# Substitutions in a minibinder against a nuclear transport factor 2 family protein

The target was a nuclear transport factor 2 family protein from Pseudomonadota.

Target sequence: MNTQSQTAHPVGELISQYLEAVGRKDESAVDRFFHPDIEYIVNGVTAPDPASGLPPISSDLEKAFPWFGIHRGRVAVKAFLNLLHQNLEVTAYGPRTVISDGGKAAAFGWFRLRALSTGRTIDVGYAVLAEVKEGLITKYQFVENTCAVADAFRIAGVWQFATGGAIHKIPASH

Starting binder sequence: GLSPEMVRQLLEVLKKQVPATPKLFNFTPEEEHELARVEIRNHLRRNDIDPDAVDQDVEDVAQEYFRRQGKPFKRR

Structure prediction before any mutation:
Amino acid sequence: MNTQSQTAHPVGELISQYLEAVGRKDESAVDRFFHPDIEYIVNGVTAPDPASGLPPISSDLEKAFPWFGIHRGRVAVKAFLNLLHQNLEVTAYGPRTVISDGGKAAAFGWFRLRALSTGRTIDVGYAVLAEVKEGLITKYQFVENTCAVADAFRIAGVWQFATGGAIHKIPASH
Amino acid sequence: GLSPEMVRQLLEVLKKQVPATPKLFNFTPEEEHELARVEIRNHLRRNDIDPDAVDQDVEDVAQEYFRRQGKPFKRR
């Protein structure tokens, strides 16, 4: 008898199953996978520790992506996912790496994003940190390469960046 | 209390967002009540208004939206 043969980690498996359900546009995914009090964070980075006295600093660019942010409750999650599907399409995704410990799991992967307003397709790396209680996800923090996302939706202009002692001029791709 | 202009903005947000299509996730009538609350609260936050400080105004605006649609609304 193998003492480790039963170690398929249920928390990591739940996260993998949710990601697969989203990829196939499963209409029941939110109710099946999320606790009613779900906190779903999309690229939302909260301010530094409030006790530090440091004010939050954010970019106006984030306002262009109304599905970014913190979504609380199943209805809020359904609402933002609907908004997401109205603006983009995931056209491919690959295997993910999942690590689990206790009631938490992290997943790292990629997906191919088609921005509907521009028709542009780009690959986006992502990471997830999730918490699970009683078989339901209670916290789901999703972060991705937002630089790629912003470029996919960019309709015009030349981005100019001063890095490494040089000026980089990046026109909107077609 | 919310200003009359903010109330007008909230009602316009609801008119746009509650019926928006396509929807992968459909809402039951009860869930539409909560959706209206979510959309109101999001708009208030985007305008630097703490929704928890005006929770009754959130209910009032949602109720007015459904009243204009000829639909019931269940307050919290």

All structures and effects on binding were computed, and none has been tested experimentally.

## 1. L24A/F25M

L24A/F25M was predicted to be strongly affinity-reducing. In the parent, binder L24, in helix 1, lay against target K25, E27 and H85, while F25, in the following loop, contacted target E27, V30, K78, L81 and N82. Both backbones hydrogen-bonded to target N82. The mutant could not be placed reliably on the target. Losing the leucine's bulk and the aromatic ring probably weakened this patch, although their contributions were not separated.

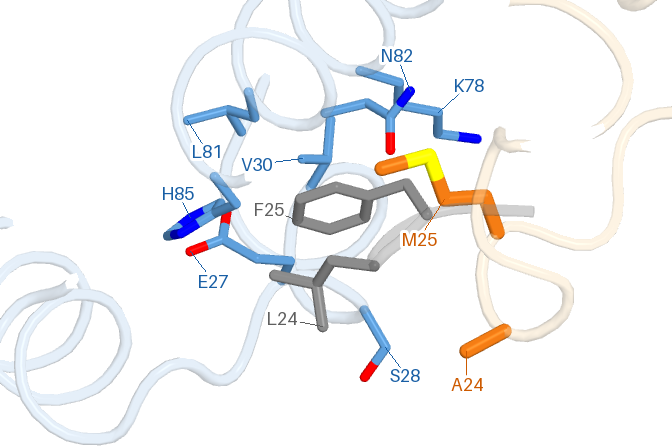
L24A/F25M near target E27, V30, K78, L81, N82 and H85, with old side chains in gray, new ones in orange and target residues in blue. Throughout, dashed lines are the polar contacts of just the one model drawn; the description keeps to bonds found in a majority of the models.

## 2. A20S

A20S pushed predicted binding upward. Binder A20, in helix 1, had only grazed target Q86, and the serine made no consistent contact with the target. Serine adds a hydroxyl at little cost in size, but no direct interaction accounted for the gain. This mutant became the parent.

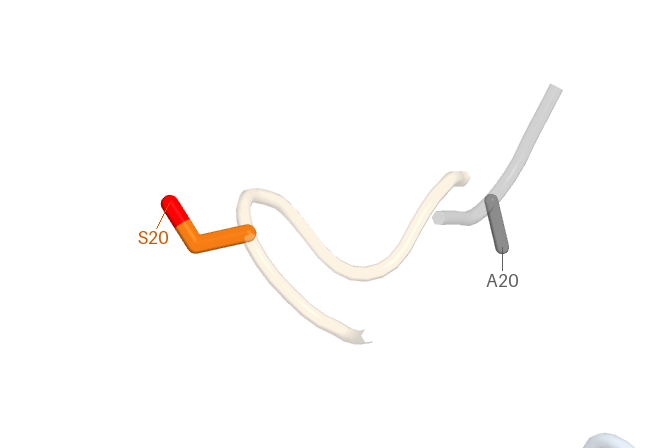
A20S, with the old binder superimposed on the new pose and no target residue near enough to be drawn.

## 3. R46M

Under R46M, the modeled interface became much weaker. Binder R46, in helix 2, had made marginal contact with target K63 and P66. Methionine removed a positive charge while keeping a long, flexible side chain, and the mutant had no dependable binding mode. The light contacts of the arginine did not explain so large a loss.

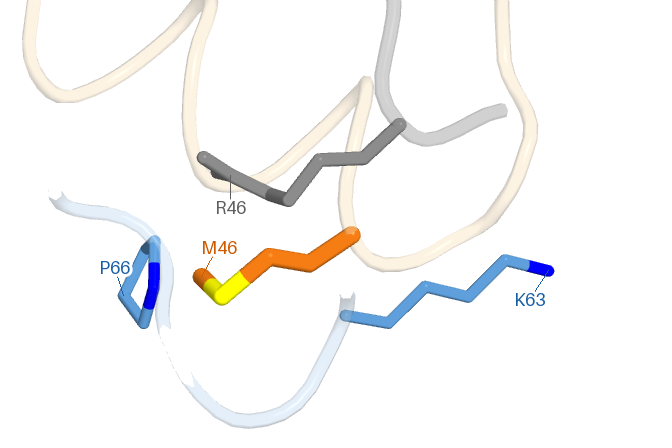
R46M beside target K63 and P66.

## 4. F27L

The computed effect of F27L was highly unfavorable for binding. Binder F27, in the loop between helices 1 and 2, rested against V75, K78 and A79 on a target helix. With leucine, the complex could not be modeled with confidence. Leucine is hydrophobic but smaller and branched, so it may have failed to replace the flat ring against these small nonpolar residues and the aliphatic part of the lysine.

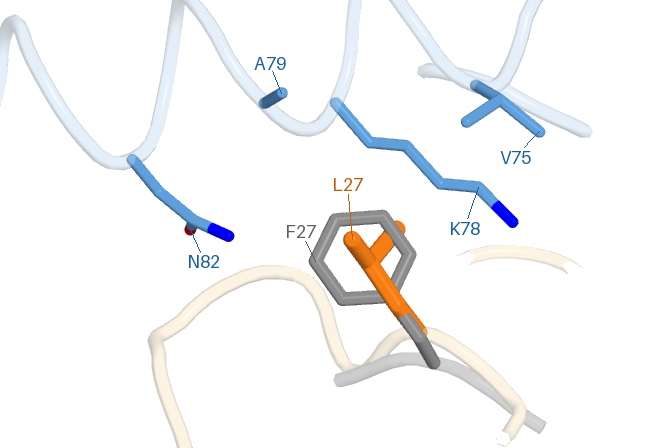
F27L with target V75, K78, A79 and N82.

## 5. V18P

With V18P in place, the binder was predicted to bind about as before. Neither valine nor proline at this helix 1 position engaged the target consistently. Proline lacks a backbone NH and often disrupts helices, yet no penalty was evident here. The substitution was not carried forward.

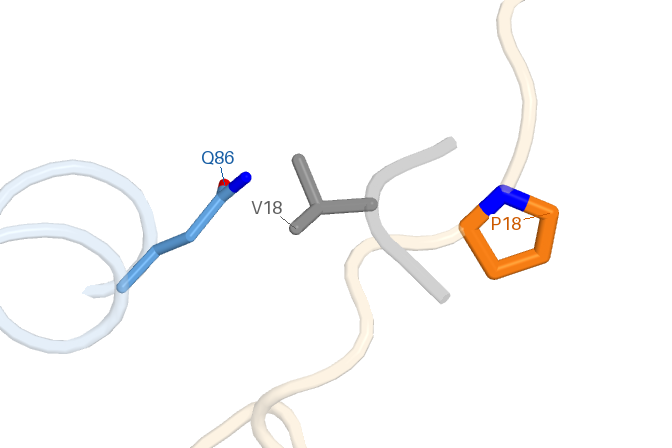
V18P shown with target Q86.

## 6. F27L/D57E

Bearing F27L/D57E, the binder was expected to bind far less strongly. Binder D57, in helix 3, had no regular contact with the target, and glutamate preserved its charge. The ring that covered target V75, K78 and A79 was again removed, and the binding mode became uncertain. F27L alone had been enough for such a loss, and D57E did not compensate.

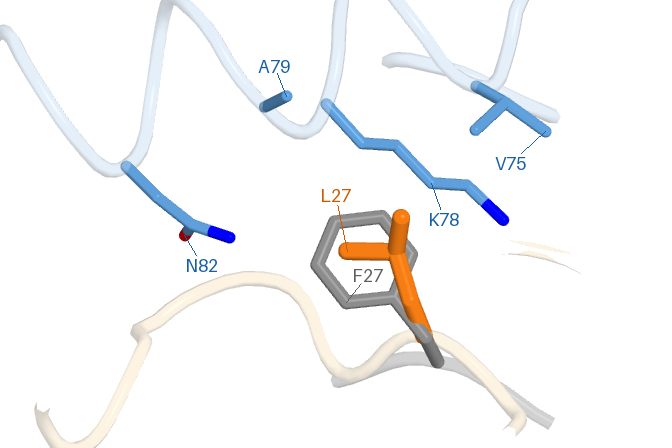
The F27L substitution of this mutant, near target V75, K78, A79 and N82.

## 7. V13L

V13L was predicted to be essentially affinity-neutral. Binder position 13, in helix 1, formed no lasting contact with the target as either valine or leucine. A modestly larger hydrophobic side chain away from the interface appeared to be tolerated without benefit, and the parent was retained.

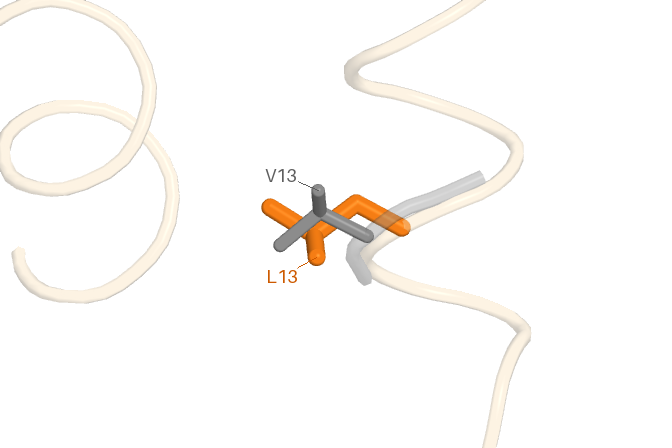
V13L, with no target residue within drawing range.

## 8. D48T

D48T pushed predicted binding sharply downward. In the parent, binder D48, in the loop after helix 2, formed a salt bridge with target K63. Threonine is uncharged and cannot make this ion pair, and the mutant found no reliable orientation on the target. The result suggested that a negative charge opposite the lysine helped to anchor this end of the interface.

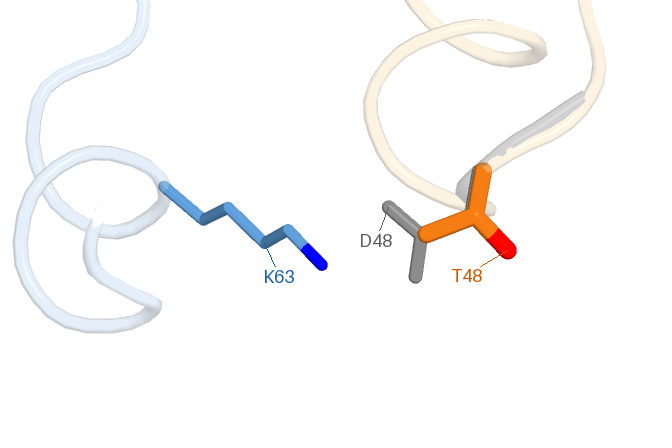
D48T and target K63, with the mutant superimposed on the earlier design's pose.

## 9. T21L

Under T21L, the modeled interface became weaker. Binder T21, in helix 1, had only brushed target Q86, whereas leucine settled against target A79 and N82. The binder shifted, and its R46 gained a firmer contact with target P66. However, binder K23, L24 and F25 lost their contacts with target N82, K25 and E27, respectively. The larger side chain apparently made its own contacts at the expense of its neighbors, and it was not kept.

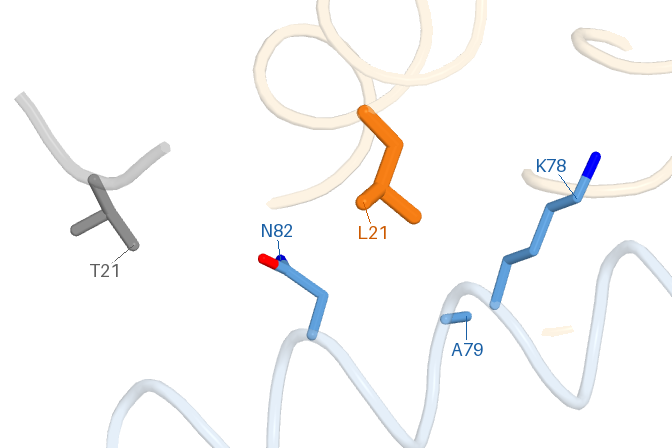
T21L near target K78, A79 and N82, with the old binder superimposed on the new pose.

## 10. V18L

The computed effect of V18L was strongly unfavorable for binding. Binder V18, in helix 1, had no persistent target contact to lose, yet the leucine mutant gave no trustworthy complex. The interface contacts did not explain this. Since proline had been tolerated, the longer leucine may have disturbed packing within the binder.

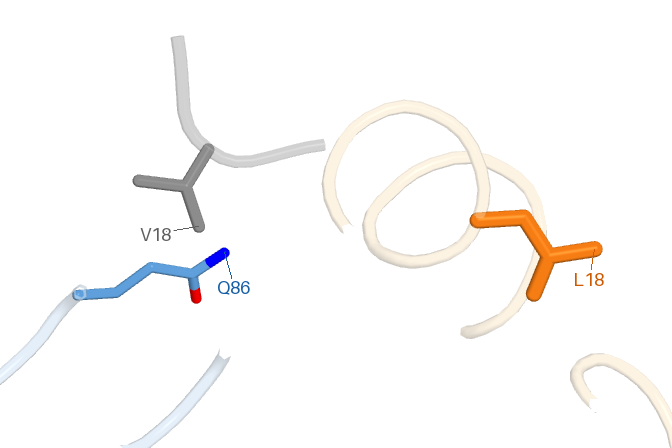
V18L and target Q86, with the mutant overlaid on the earlier design's pose.

## 11. L24R/F27H

Once L24R/F27H was introduced, the binder was predicted to bind much more loosely. Binder L24 had lain against target K25, E27 and H85, and binder F27 against target V75, K78 and A79. Arginine could in principle pair with target E27, but it also brought a positive charge toward target K25, while histidine offered a smaller, more polar ring. No convincing binding mode emerged, and either substitution could have been responsible.

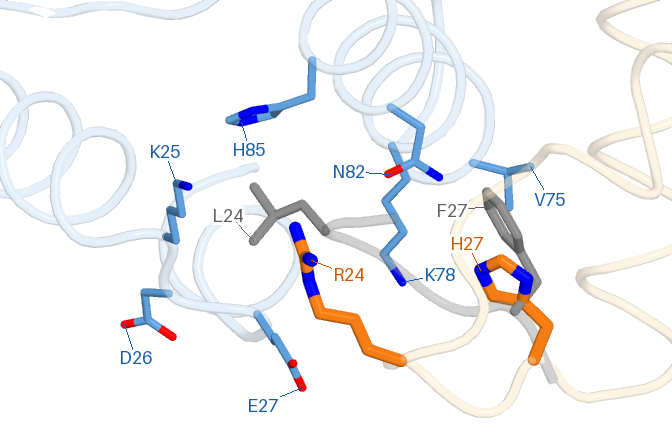
L24R/F27H among target K25, E27, V75, K78, N82 and H85, with the mutant overlaid on the earlier design's pose.

## 12. F27Y/V38A

Bearing F27Y/V38A, the binder was expected to bind much less strongly. Tyrosine kept the ring of binder F27 but added a hydroxyl near the largely nonpolar surface of target V75, K78 and A79. Alanine shortened binder V38, in helix 2, which had contacted target A76. The mutant's placement was uncertain. An unsatisfied hydroxyl or a gap over the target alanine were both plausible causes.

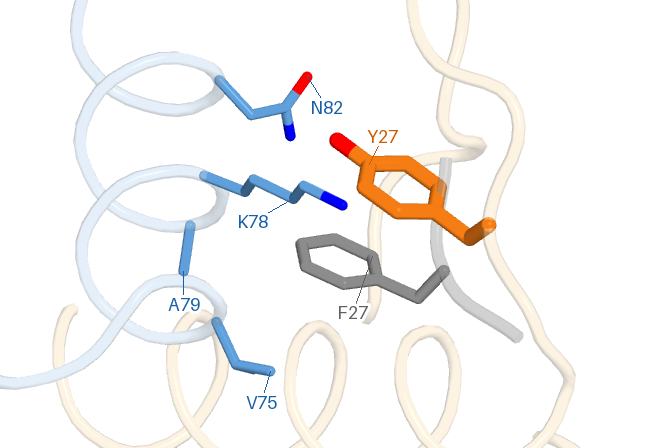
The F27Y substitution of this mutant, beside target V75, K78, A79 and N82.

## 13. V13L/F27L

V13L/F27L was predicted to be severely affinity-reducing. Binder V13 lay outside the interface, while binder F27 had covered target V75, K78 and A79. The mutant yielded no dependable complex. Because V13L alone had been neutral and F27L alone highly unfavorable, the loss most likely followed from removing the aromatic ring.

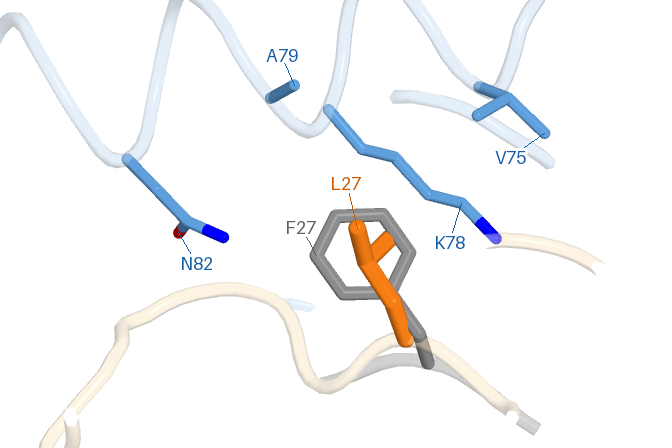
F27L in this double mutant, with target V75, K78, A79 and N82.

## 14. F27Y/D48Y

F27Y/D48Y pushed predicted binding steeply downward. It added a hydroxyl to the binder ring facing target V75, K78 and A79, and replaced the aspartate paired with target K63 by a bulky, neutral residue. The binding mode could not be established. The outcome agreed with D48T, which had also removed the charge, so it gave no independent evidence against tyrosine at binder position 27.

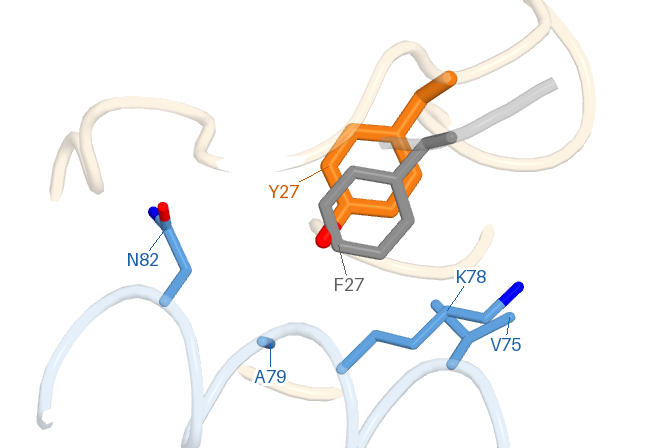
F27Y in this double mutant, with target V75, K78, A79 and N82.

## 15. V18L/V38S

Under V18L/V38S, the modeled interface became far weaker. Binder V18 had no regular target contact, whereas binder V38 had rested on target A76, where a small polar serine would be expected to fit poorly. The mutant could not be positioned with confidence. V18L had already caused a large loss alone, leaving the cost of V38S unresolved.

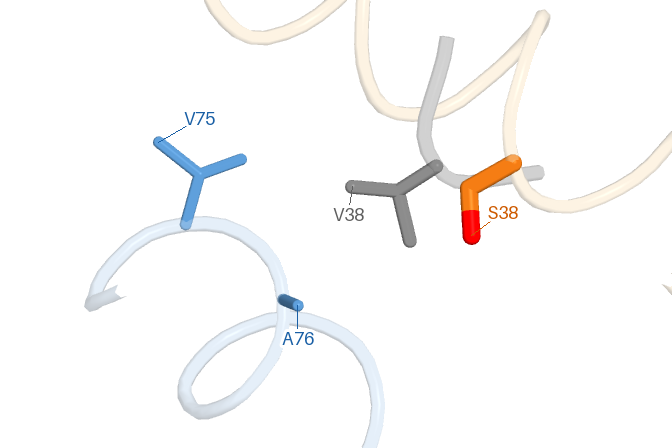
The V38S substitution of this mutant, near target V75 and A76.

## 16. P22K/R46M

The computed effect of P22K/R46M was highly favorable for binding, and this mutant became the parent. Binder position 22, in helix 1, had no consistent target contact in the previous parent and gained none as lysine. Binder M46 lay against target P66, a suitable nonpolar pairing, where arginine had only skimmed K63 and P66. Elsewhere, binder Q17 gained a hydrogen bond to target Q86, and binder S20 gained hydrogen bonds to target N82 and Q86. Binder K23, L24 and F25 lost contact with target N82, K25 and V30, respectively.

R46M alone had been highly unfavorable, so the gain depended on P22K. Removing the proline may have let helix 1 adjust and present its polar side chains to the target amides. P22K was not tested alone, so whether it needed the methionine remained unknown.

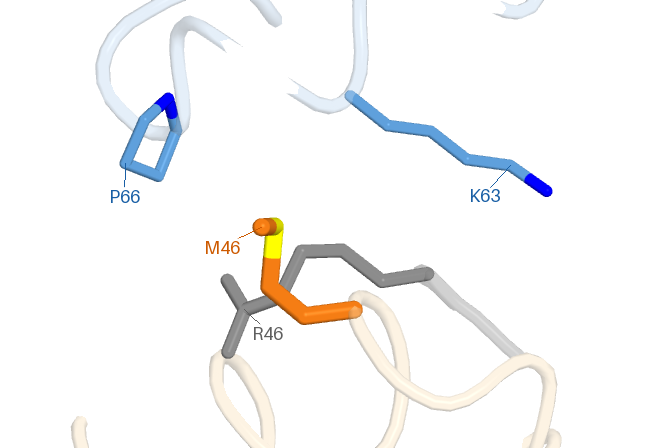
The R46M substitution of this mutant, beside target K63 and P66.

## 17. F25W/M46R

With F25W/M46R in place, the binder was predicted to bind more loosely. Binder W25 kept the phenylalanine's contacts with target E27, K78 and L81, reached target V30 and hydrogen-bonded to the backbone of target E27. The restored binder R46 still contacted target P66, but binder L24 lost its contact with target H85. The larger ring may have displaced the neighboring leucine, or arginine may have suited the target proline less well in this parent. The two effects were not separated, and neither substitution was kept.

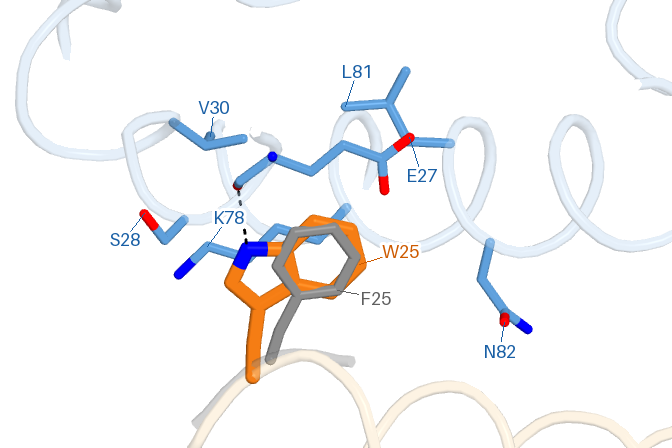
The F25W substitution of this mutant, among target E27, S28, V30, K78, L81 and N82.

## Final design and preferences of the target

The best design overall was mutant 16, carrying A20S/P22K/R46M. It had a confidently modeled interface and was predicted to bind far better than the starting binder.

Final binder sequence: GLSPEMVRQLLEVLKKQVPSTKKLFNFTPEEEHELARVEIRNHLRMNDIDPDAVDQDVEDVAQEYFRRQGKPFKRR

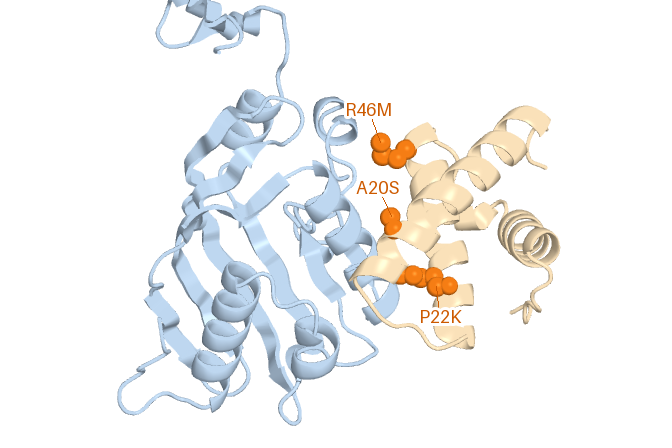
The whole final complex, with the target in pale blue, the binder in pale orange and side chains that differ from the start as orange spheres.

The predictions favored a hydrophobic center. Binder L24 contacted target E27, N82 and H85, F25 contacted target E27, K78 and L81, and F27 contacted target V75 and K78. From helix 2, binder E31, E34 and L35 lay against target V75, with L35 also reaching target A79 and V38 covering target A76. Phenylalanine was preferred to leucine at binder position 27. Other substitutions at 24, 25, 27 and 38 appeared only in unfavorable double mutants, which supported keeping these residues less directly.

On either side of this center, the predictions favored polar partners. Binder Q17, S20 and T21 supplied hydrogen bonds to the amides of target N82 and Q86, and binder D48 supplied a negative charge for target K63. Methionine at binder position 46, against target P66, was favored only together with lysine in place of proline at 22. The changes to avoid, according to the models, were losing the ring at binder position 27, neutralizing 48, placing leucine at 18 or 21, and introducing R46M alone.